User: What surface of molybdopterin converting factor subunit 1, from unclassified Gammaproteobacteria, does this antibody Fv cover?
Target: MKVLFFAALRETMGQSEIEILLESPITVAALKSMIKLPNGETLNAASRTQTIMTAVDQEMVDDSAMVSVASEVAFFPPVTGG
Starting design: VH: QVQLQQSGPGLVKPSGTLSLTCAVSGASDSILERWSWVRQSPGRGLEWIGGISSFGTRLYSPSLKSRVTMSVDQPKNQFSLHLTSVTAADTAVYYCARNNLFSHYWGQGTLVTVSS VL: DIQLTQSPSSLSVSVGDRVTITCRASQAISNVFAWYQQKPGKAPKLLLYAVDSLQSGVPSRFSGSGSGTDFTLTISSLQPEDFATYYCQHYRKDWFFGGGTKVEIK

Backbone model:
């Protein structure tokens, strides 16, 4: 499963994408715990101090949403109204 | 502002190849962009041809898959359609579209007529 | 394969009327769902995305609702510029369009 990062979160991650291997569906919360920032902190832990938005298959979702190997997952900071 | 400009021939001979290009201009900091081609004819309504996602996934309409190729020129921000072995049934107005998570943009449309 | 069936195929209405258009999916679909307005000779114009999110510049008299298989576009008080054809769309991966609903002056 490919995961994309956008905007300032891409800069924080130091990369635009990562590959995650899944055997079965998991929650977005569990996925965030598998993703590490360069400083060693998980994305799940980082989301407790800053808001991280999630889209799965073009739909904005919360941490309880399920993802699978076929899912297209993106993380990004809140979009300020334009 | 985001703008989509289409170009390509409006007349194609039967058994030939229909070729169109869509150029995108304007700010491009959009999240989860996808490119698509859609066509519209008087009797068939809006028909999705195919597209390319930000994940690099290429998806084609099952009925057109064997005759369609699509390509992206990242440096030029251009999206192209090639439809081979055309017949009169392929006569339609062709639209490119570029969607992101929050906005859907369409080109101006190109009438393509398949005729001798 | 998903089929979107719009109802009605056409409407004859007056300015000020409340207009309701429905779109039924052949199977349950996600909230990756849009409504478009199209006038003759023009490209489709996005009205609503994600079921009920109003596109910038679209008047608030347009609203959307629904989930699963049943989706609705509502125009609370029809204006002269609202006479057009309306299309529903599911755009999660493959795109699917409804057959259209033509809204005409009575």
């Amino acid at each position: 499963m490919k995961v994309l990062f956008f905007a300032a979160l891409r800069e924080t991650m130091g990369q635009s994408e990562i590959e995650i291997l899944l055997e079965s569906p998991i929650t977005v919360a569990a996925l965030k715990s598998m993703i590490k920032l360069p400083n060693g902190e998980t994305l799940n832990a980082a989301s407790r101090t800053q808001t991280i938005m999630t889209a799965v298959d073009q739909e904005m979702v919360d941490d309880s949403a399920m993802v699978s190997v076929a899912s297209e997952v993106a993380f990004f900071p809140p979009v300020t109204g334009g | 502002q985001v703008q989509l400009q289409q170009s390509g021939p409006g007349l194609v001979k039967p058994s030939g190849t229909l070729s169109l290009t869509c150029a995108v201009s304007g700010a491009s900091d959009s999240i989860l962009e996808r490119w698509s081609w859609v066509r519209q004819s008087p009797g068939r309504g809006l028909e999705w041809i195919g597209g390319i996602s930000s994940f690099g996934t290429r998806l084609y309409s099952p009925s057109l898959k064997s005759r369609v190729t699509m390509s992206v020129d990242q440096p030029k921000n251009q999206f192209s359609l090639h439809l081979t072995s055309v017949t009169a049934a392929d006569t339609a107005v062709y639209y490119c579209a570029r969607n992101n998570l929050f906005s859907h943009y369409w080109g101006q449309g190109t009438l393509v007529t398949v005729s001798s | 394969d998903i089929q979107l069936t719009q109802s009605p195929s056409s409407l004859s209405v007056s300015v000020g009327d409340r207009v309701t258009i429905t779109c039924r999916a052949s199977q349950a679909i996600s909230n990756v769902f849009a409504w478009y307005q199209q006038k003759p000779g023009k490209a489709p114009k996005l009205l609503l995305y994600a079921v009920d999110s109003l596109q910038s510049g679209v008047p608030s008299r347009f609203s959307g609702s629904g989930s699963g298989t049943d989706f609705t576009l509502t125009i609370s008080s029809l204006q002269p510029e609202d006479f057009a054809t309306y299309y529903c769309q599911h755009y999660r991966k493959d795109w699917f369009f409804g057959g259209g609903t033509k809204v005409e002056i009575k």

Reply: It covers a strand face bearing Leu4, Phe6, Glu72, Ala74 and Phe76, plus the loop from Asp57 to Met60. Numbering is sequential along each chain, and residues without a chain label are the target's. All structures and effects here come from prediction, and real binding may differ.

User: What about changing heavy-chain leucine 32 to glutamate?

Reply: The leucine rests against Phe6 and Ala74. This mutant is expected to be a much weaker binder. No reliable pose emerges, plausibly because burying a charge on that nonpolar patch is costly.

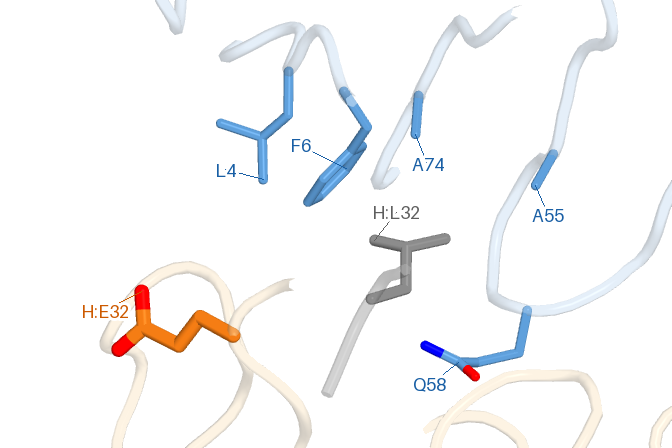
Heavy-chain leucine 32 to glutamate, overlaid on the earlier pose near Phe6 and Ala74, with the old side chain gray, the new orange and target residues blue. These views use one predicted model apiece and draw its polar contacts as dashes; some don't hold up in repeat predictions, and the text doesn't count them.

User: And light-chain valine 32 to serine?

Reply: The valine lies against Gln58 and Glu59. The change is predicted to be deleterious. Serine hydrogen-bonds to the Gln58 backbone, but this apparently cannot repay the lost packing, even with added heavy-chain contacts.

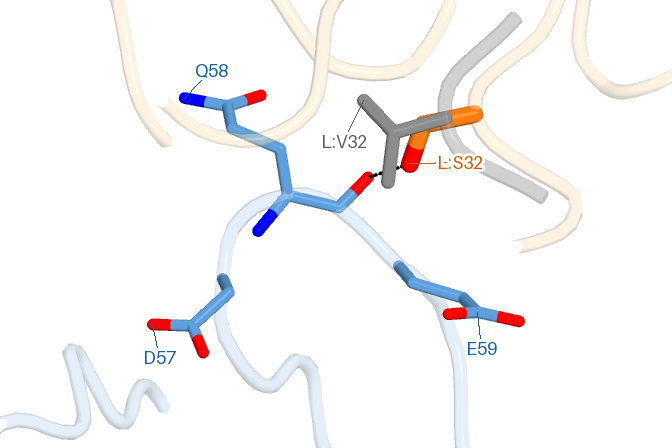
Light-chain valine 32 to serine, beside Gln58 and Glu59.

User: Heavy-chain leucine 32 to tyrosine?

Reply: This again replaces the contact with Phe6 and Ala74, and a weaker binder is expected. The pose is uncertain; the rigid ring may fit poorly here.

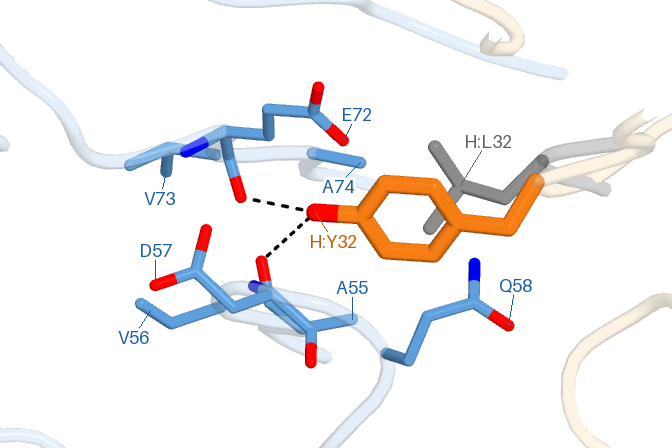
Heavy-chain leucine 32 to tyrosine, near Ala55, Gln58 and Ala74.

User: What about light-chain asparagine 31 to lysine, valine 32 to proline and aspartate 94 to serine together?

Reply: The asparagine grazes Glu59, the valine touches Gln58 and Glu59, and the aspartate has no consistent contact. The combination is predicted to be beneficial and becomes the best design so far. Lysine lies against Glu59, proline keeps valine's contacts, and serine stays clear. Gln58 gains hydrogen bonds to heavy-chain Asn99 and the heavy-chain Leu32 backbone, plus packing from light-chain Tyr91. A more positive charge and a stiffer loop may suit this acidic region, but no change can be credited alone.

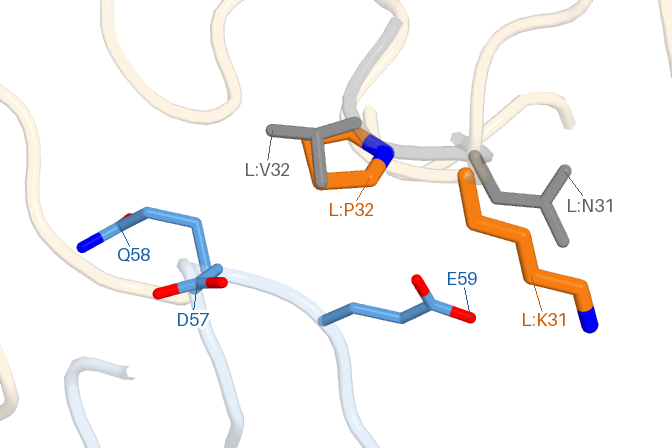
Light-chain valine 32 to proline and asparagine 31 to lysine, beside Gln58 and Glu59.

User: From there, light-chain proline 32 to glutamine, valine 51 to alanine and aspartate 52 to serine?

Reply: Only the proline has steady contacts, with Gln58 and Glu59. The mutant is expected to be a far weaker binder. Glutamine keeps only Glu59, and heavy-chain Arg34, Ser53 and Asn99 lose bonds to Glu72 or Gln58, suggesting a wider disturbance.

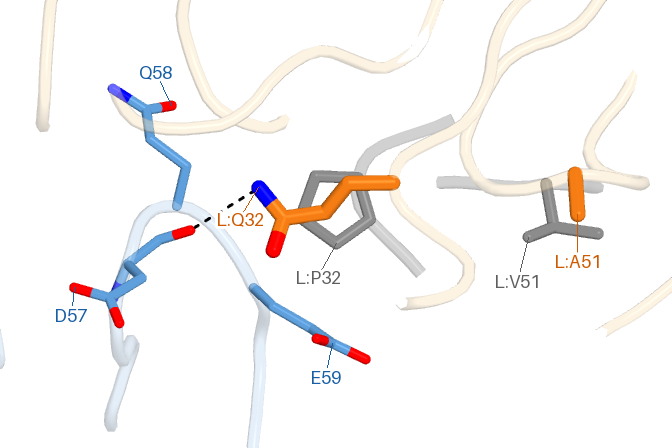
Light-chain proline 32 to glutamine and valine 51 to alanine, with Gln58 and Glu59 shown.

User: Heavy-chain phenylalanine 102 to isoleucine?

Reply: The ring sits on Val79. Replacing it is predicted to be deleterious. Isoleucine still reaches Val79, but heavy-chain Asn99 and light-chain Tyr91 release Gln58, so the ring may help position its neighbors.

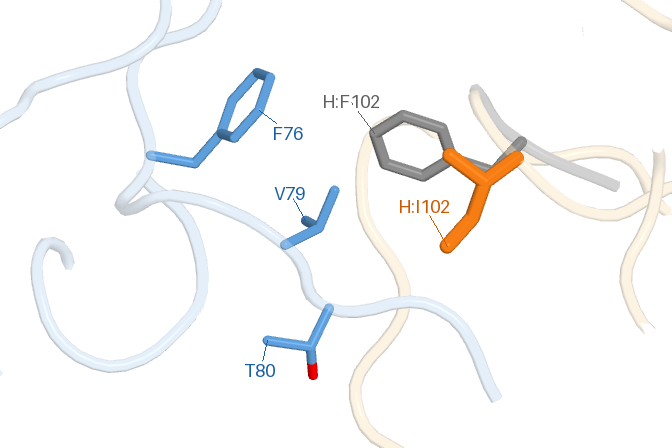
Heavy-chain phenylalanine 102 to isoleucine, near Phe76 and Val79.

User: Heavy-chain isoleucine 31 to valine and serine 53 to asparagine, with light-chain proline 32 to aspartate?

Reply: The isoleucine touches Phe6 and Phe76, the serine hydrogen-bonds to Glu72, and the proline meets Gln58 and Glu59. A much weaker binder is expected. Valine and asparagine preserve their contacts, but aspartate only brushes Gln58, and heavy-chain Arg34 loses its salt bridge to Glu72. Repulsion between aspartate and the acidic loop is one possible cause.

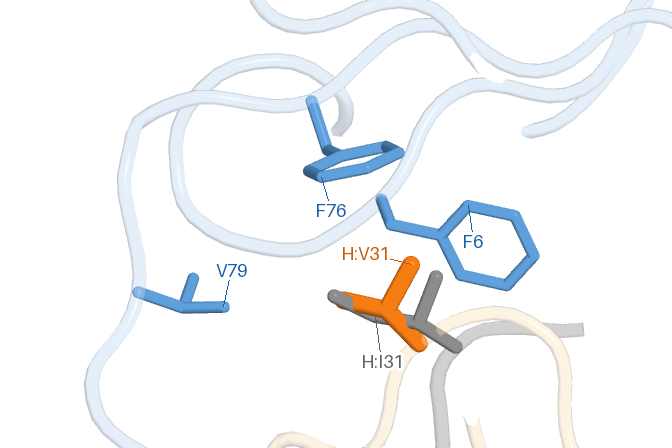
Heavy-chain isoleucine 31 to valine, near Phe6, Phe76 and Val79.

User: Heavy-chain leucine 32 to methionine?

Reply: The leucine contacts Phe6 and Ala74, and its backbone bonds to Gln58. This mutant is expected to be a stronger binder and is now the best design so far. Methionine gives up Phe6 but keeps the bond and nestles against Ala55, Asp57, Gln58, Glu72 and Ala74. Its flexible, unbranched side chain probably fills space that leucine and tyrosine fit less well, without glutamate's charge.

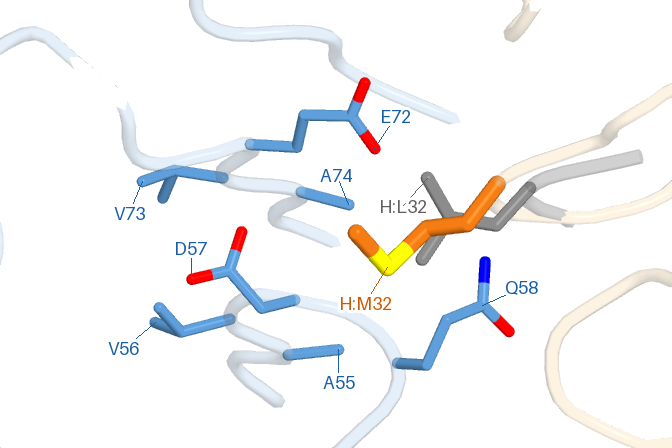
Heavy-chain leucine 32 to methionine, among Ala55, Asp57, Gln58, Glu72 and Ala74.

User: On that design, heavy-chain isoleucine 31 to arginine?

Reply: The isoleucine leans on Phe6 and Phe76. The change is predicted to be deleterious. Arginine touches both, though its charge likely suits this greasy patch less, and heavy-chain Leu101 loses Met60.

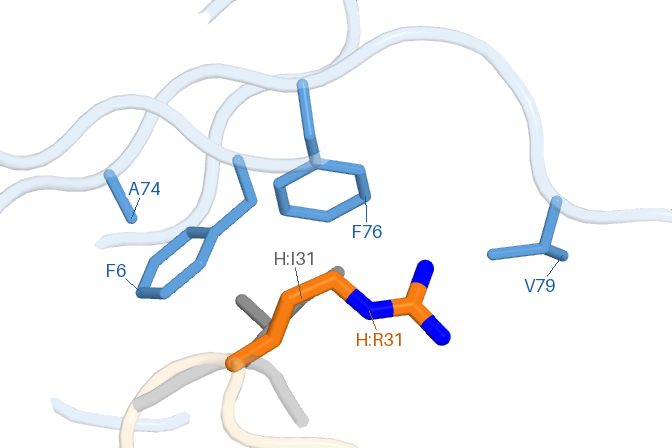
Heavy-chain isoleucine 31 to arginine, beside Phe6 and Phe76.

User: Heavy-chain methionine 32 to glycine?

Reply: The methionine fills the space between Ala55 and Ala74. Without it, the design is expected to be a weaker binder. Only the backbone bond to Gln58 remains here, suggesting that the side-chain packing itself matters.

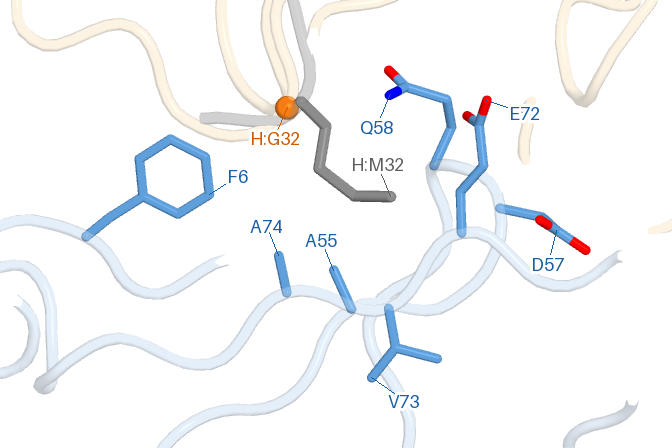
Heavy-chain methionine 32 to glycine, near Ala55, Gln58 and Ala74.

User: Light-chain arginine 92 to asparagine?

Reply: The arginine forms a salt bridge with Asp57. This is predicted to be strongly deleterious. Short, neutral asparagine only skims Asp57 and Gln58, and light-chain Lys93 stops packing against Asp57. The charge pair appears to anchor this edge.

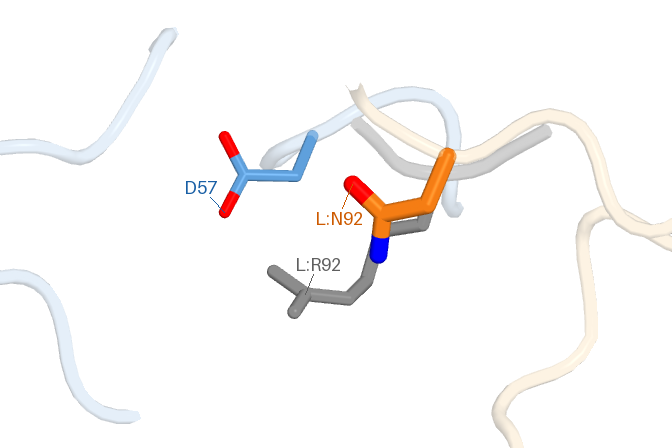
Light-chain arginine 92 to asparagine, beside Asp57.

User: Heavy-chain isoleucine 31 to tyrosine, serine 53 to lysine and serine 54 to glycine?

Reply: These respectively touch Phe6 and Phe76, bond to Glu72, and graze Leu4. Together they are expected to give a far weaker binder. The pose moves, tyrosine trades Phe76 for Val79, and neither lysine nor glycine holds a contact. Heavy-chain Thr57 also loses its Glu72 bond, so disruption around that carboxylate may contribute.

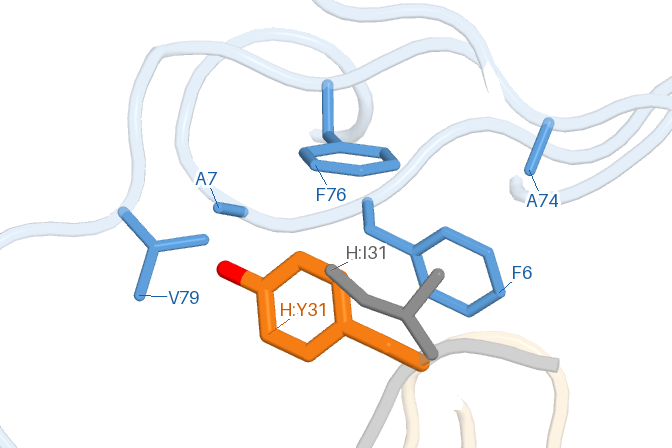
Heavy-chain isoleucine 31 to tyrosine, near Phe6, Phe76 and Val79.

User: Heavy-chain asparagine 100 to tyrosine?

Reply: The asparagine makes only glancing contact with Gln58. The change is predicted to be highly deleterious. Tyrosine reaches Leu4, Phe6, Gln58 and Glu72, but the binder shifts: heavy-chain Ile31 loses Phe76, and heavy-chain Met32 loses Ala55 and its Gln58 bond. The ring seems to displace better contacts than it makes.

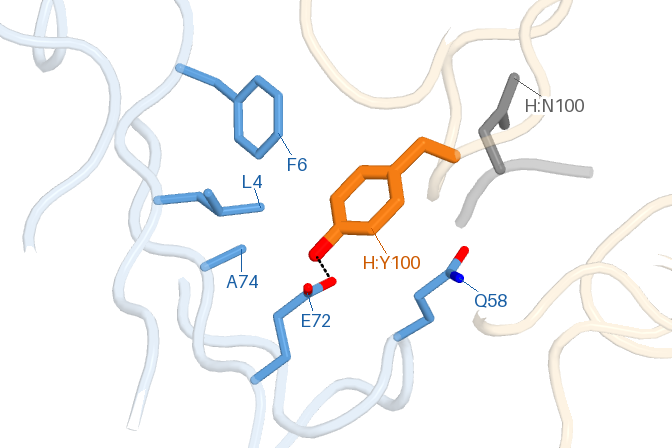
Heavy-chain asparagine 100 to tyrosine, among Leu4, Phe6, Gln58 and Glu72.

User: Heavy-chain serine 54 to glutamate and phenylalanine 55 to tyrosine, with light-chain proline 32 to leucine?

Reply: The serine brushes Leu4, the phenylalanine covers Lys2, Leu4, Glu72 and Val73, and the proline meets Gln58 and Glu59. This mutant is expected to be a much weaker binder. Tyrosine and leucine keep those contacts, and tyrosine adds a bond to the Val73 backbone. However, glutamate puts charge against Leu4 and Phe6, while light-chain Lys31 and Tyr91 leave the target loop; either could be costly.

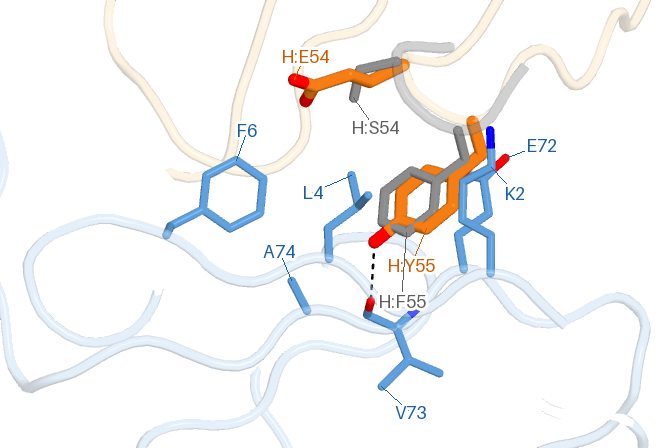
Heavy-chain phenylalanine 55 to tyrosine and serine 54 to glutamate, near Leu4, Phe6 and Val73.

User: Heavy-chain serine 53 to phenylalanine, phenylalanine 55 to methionine and phenylalanine 102 to tyrosine?

Reply: The serine bonds to Glu72, heavy-chain Phe55 spans Lys2, Leu4, Glu72 and Val73, and heavy-chain Phe102 touches Phe76 and Val79. The set is predicted to be strongly deleterious. The serine's bond disappears, methionine retains only Lys2, and tyrosine hardly reaches its partners. The losses probably add up.

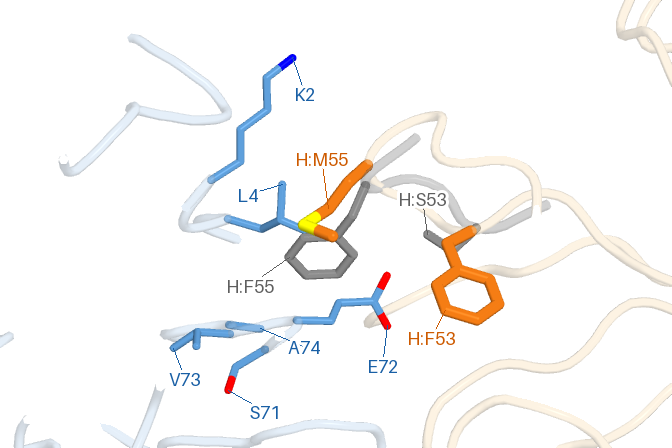
Heavy-chain phenylalanine 55 to methionine and serine 53 to phenylalanine, near Lys2, Leu4 and Glu72.

User: Heavy-chain serine 54 to threonine?

Reply: The serine just grazes Leu4. The change is predicted to be neutral, so serine stays. Threonine's contact is equally faint, suggesting its extra methyl adds little.

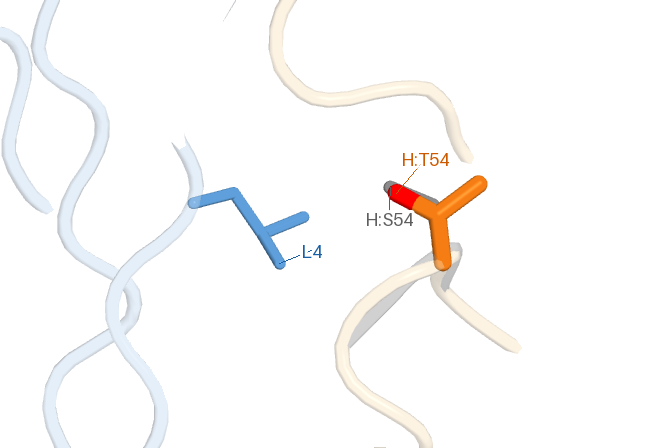
Heavy-chain serine 54 to threonine, beside Leu4.

User: Heavy-chain methionine 32 to glutamine and leucine 101 to glutamine, with light-chain tyrosine 91 to aspartate?

Reply: All three surround Gln58; the methionine's other partners include Ala55 and Ala74, and the leucine's are Ala55, Met60 and Phe76. A far weaker binder is expected. No dependable pose results, perhaps because the center of the interface becomes too polar.

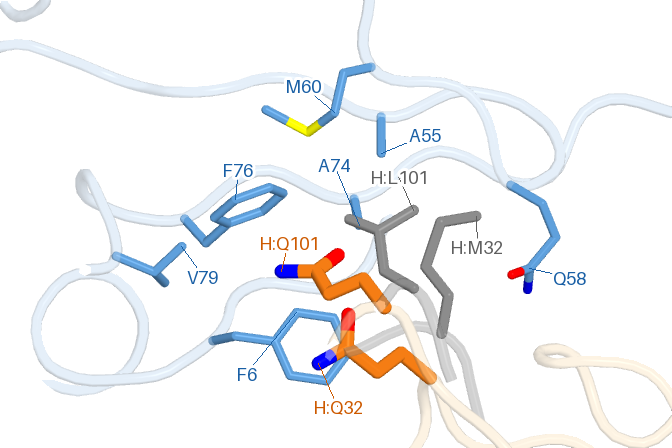
Heavy-chain methionine 32 to glutamine and leucine 101 to glutamine, overlaid on the earlier pose near Ala55, Gln58 and Phe76.

User: Which design is best overall?

Reply: The one combining heavy-chain Met32 with light-chain Lys31, Pro32 and Ser94. It is expected to be a much stronger binder than the starting design, with a confidently modelled interface.
Final design: VH: QVQLQQSGPGLVKPSGTLSLTCAVSGASDSIMERWSWVRQSPGRGLEWIGGISSFGTRLYSPSLKSRVTMSVDQPKNQFSLHLTSVTAADTAVYYCARNNLFSHYWGQGTLVTVSS VL: DIQLTQSPSSLSVSVGDRVTITCRASQAISKPFAWYQQKPGKAPKLLLYAVDSLQSGVPSRFSGSGSGTDFTLTISSLQPEDFATYYCQHYRKSWFFGGGTKVEIK

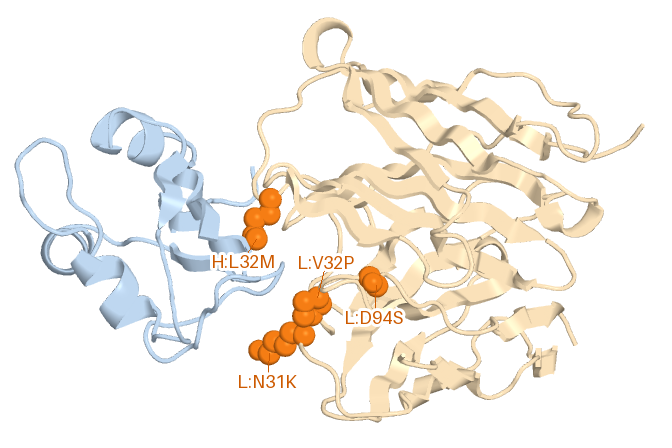
The final complex, with the target pale blue, the binder pale orange and side chains differing from the start as orange spheres.

User: What does this target want from a binder?

Reply: The predictions favor a nonpolar center: flexible heavy-chain Met32 between Ala55 and Ala74, heavy-chain Ile31 and Leu101 against Phe76, and the rings of heavy-chain Phe55 and Phe102 on Leu4 and Val79, respectively.

Around it, they favor positive light-chain Arg92 and Lys93 at Asp57. Glu72 pairs with heavy-chain Arg34 and the small hydroxyl side chains of heavy-chain Ser53 and Thr57, while Gln58 is held by heavy-chain Asn99, the heavy-chain Met32 backbone and light-chain Tyr91. Light-chain Lys31 and Pro32 suit the Glu59 edge, though their support comes from a combined change.

They disfavor charge on the nonpolar face, removing the Asp57 salt bridge, glycine or tyrosine at heavy-chain 32, and a bulky ring at heavy-chain 100, where added contacts displace the existing ones.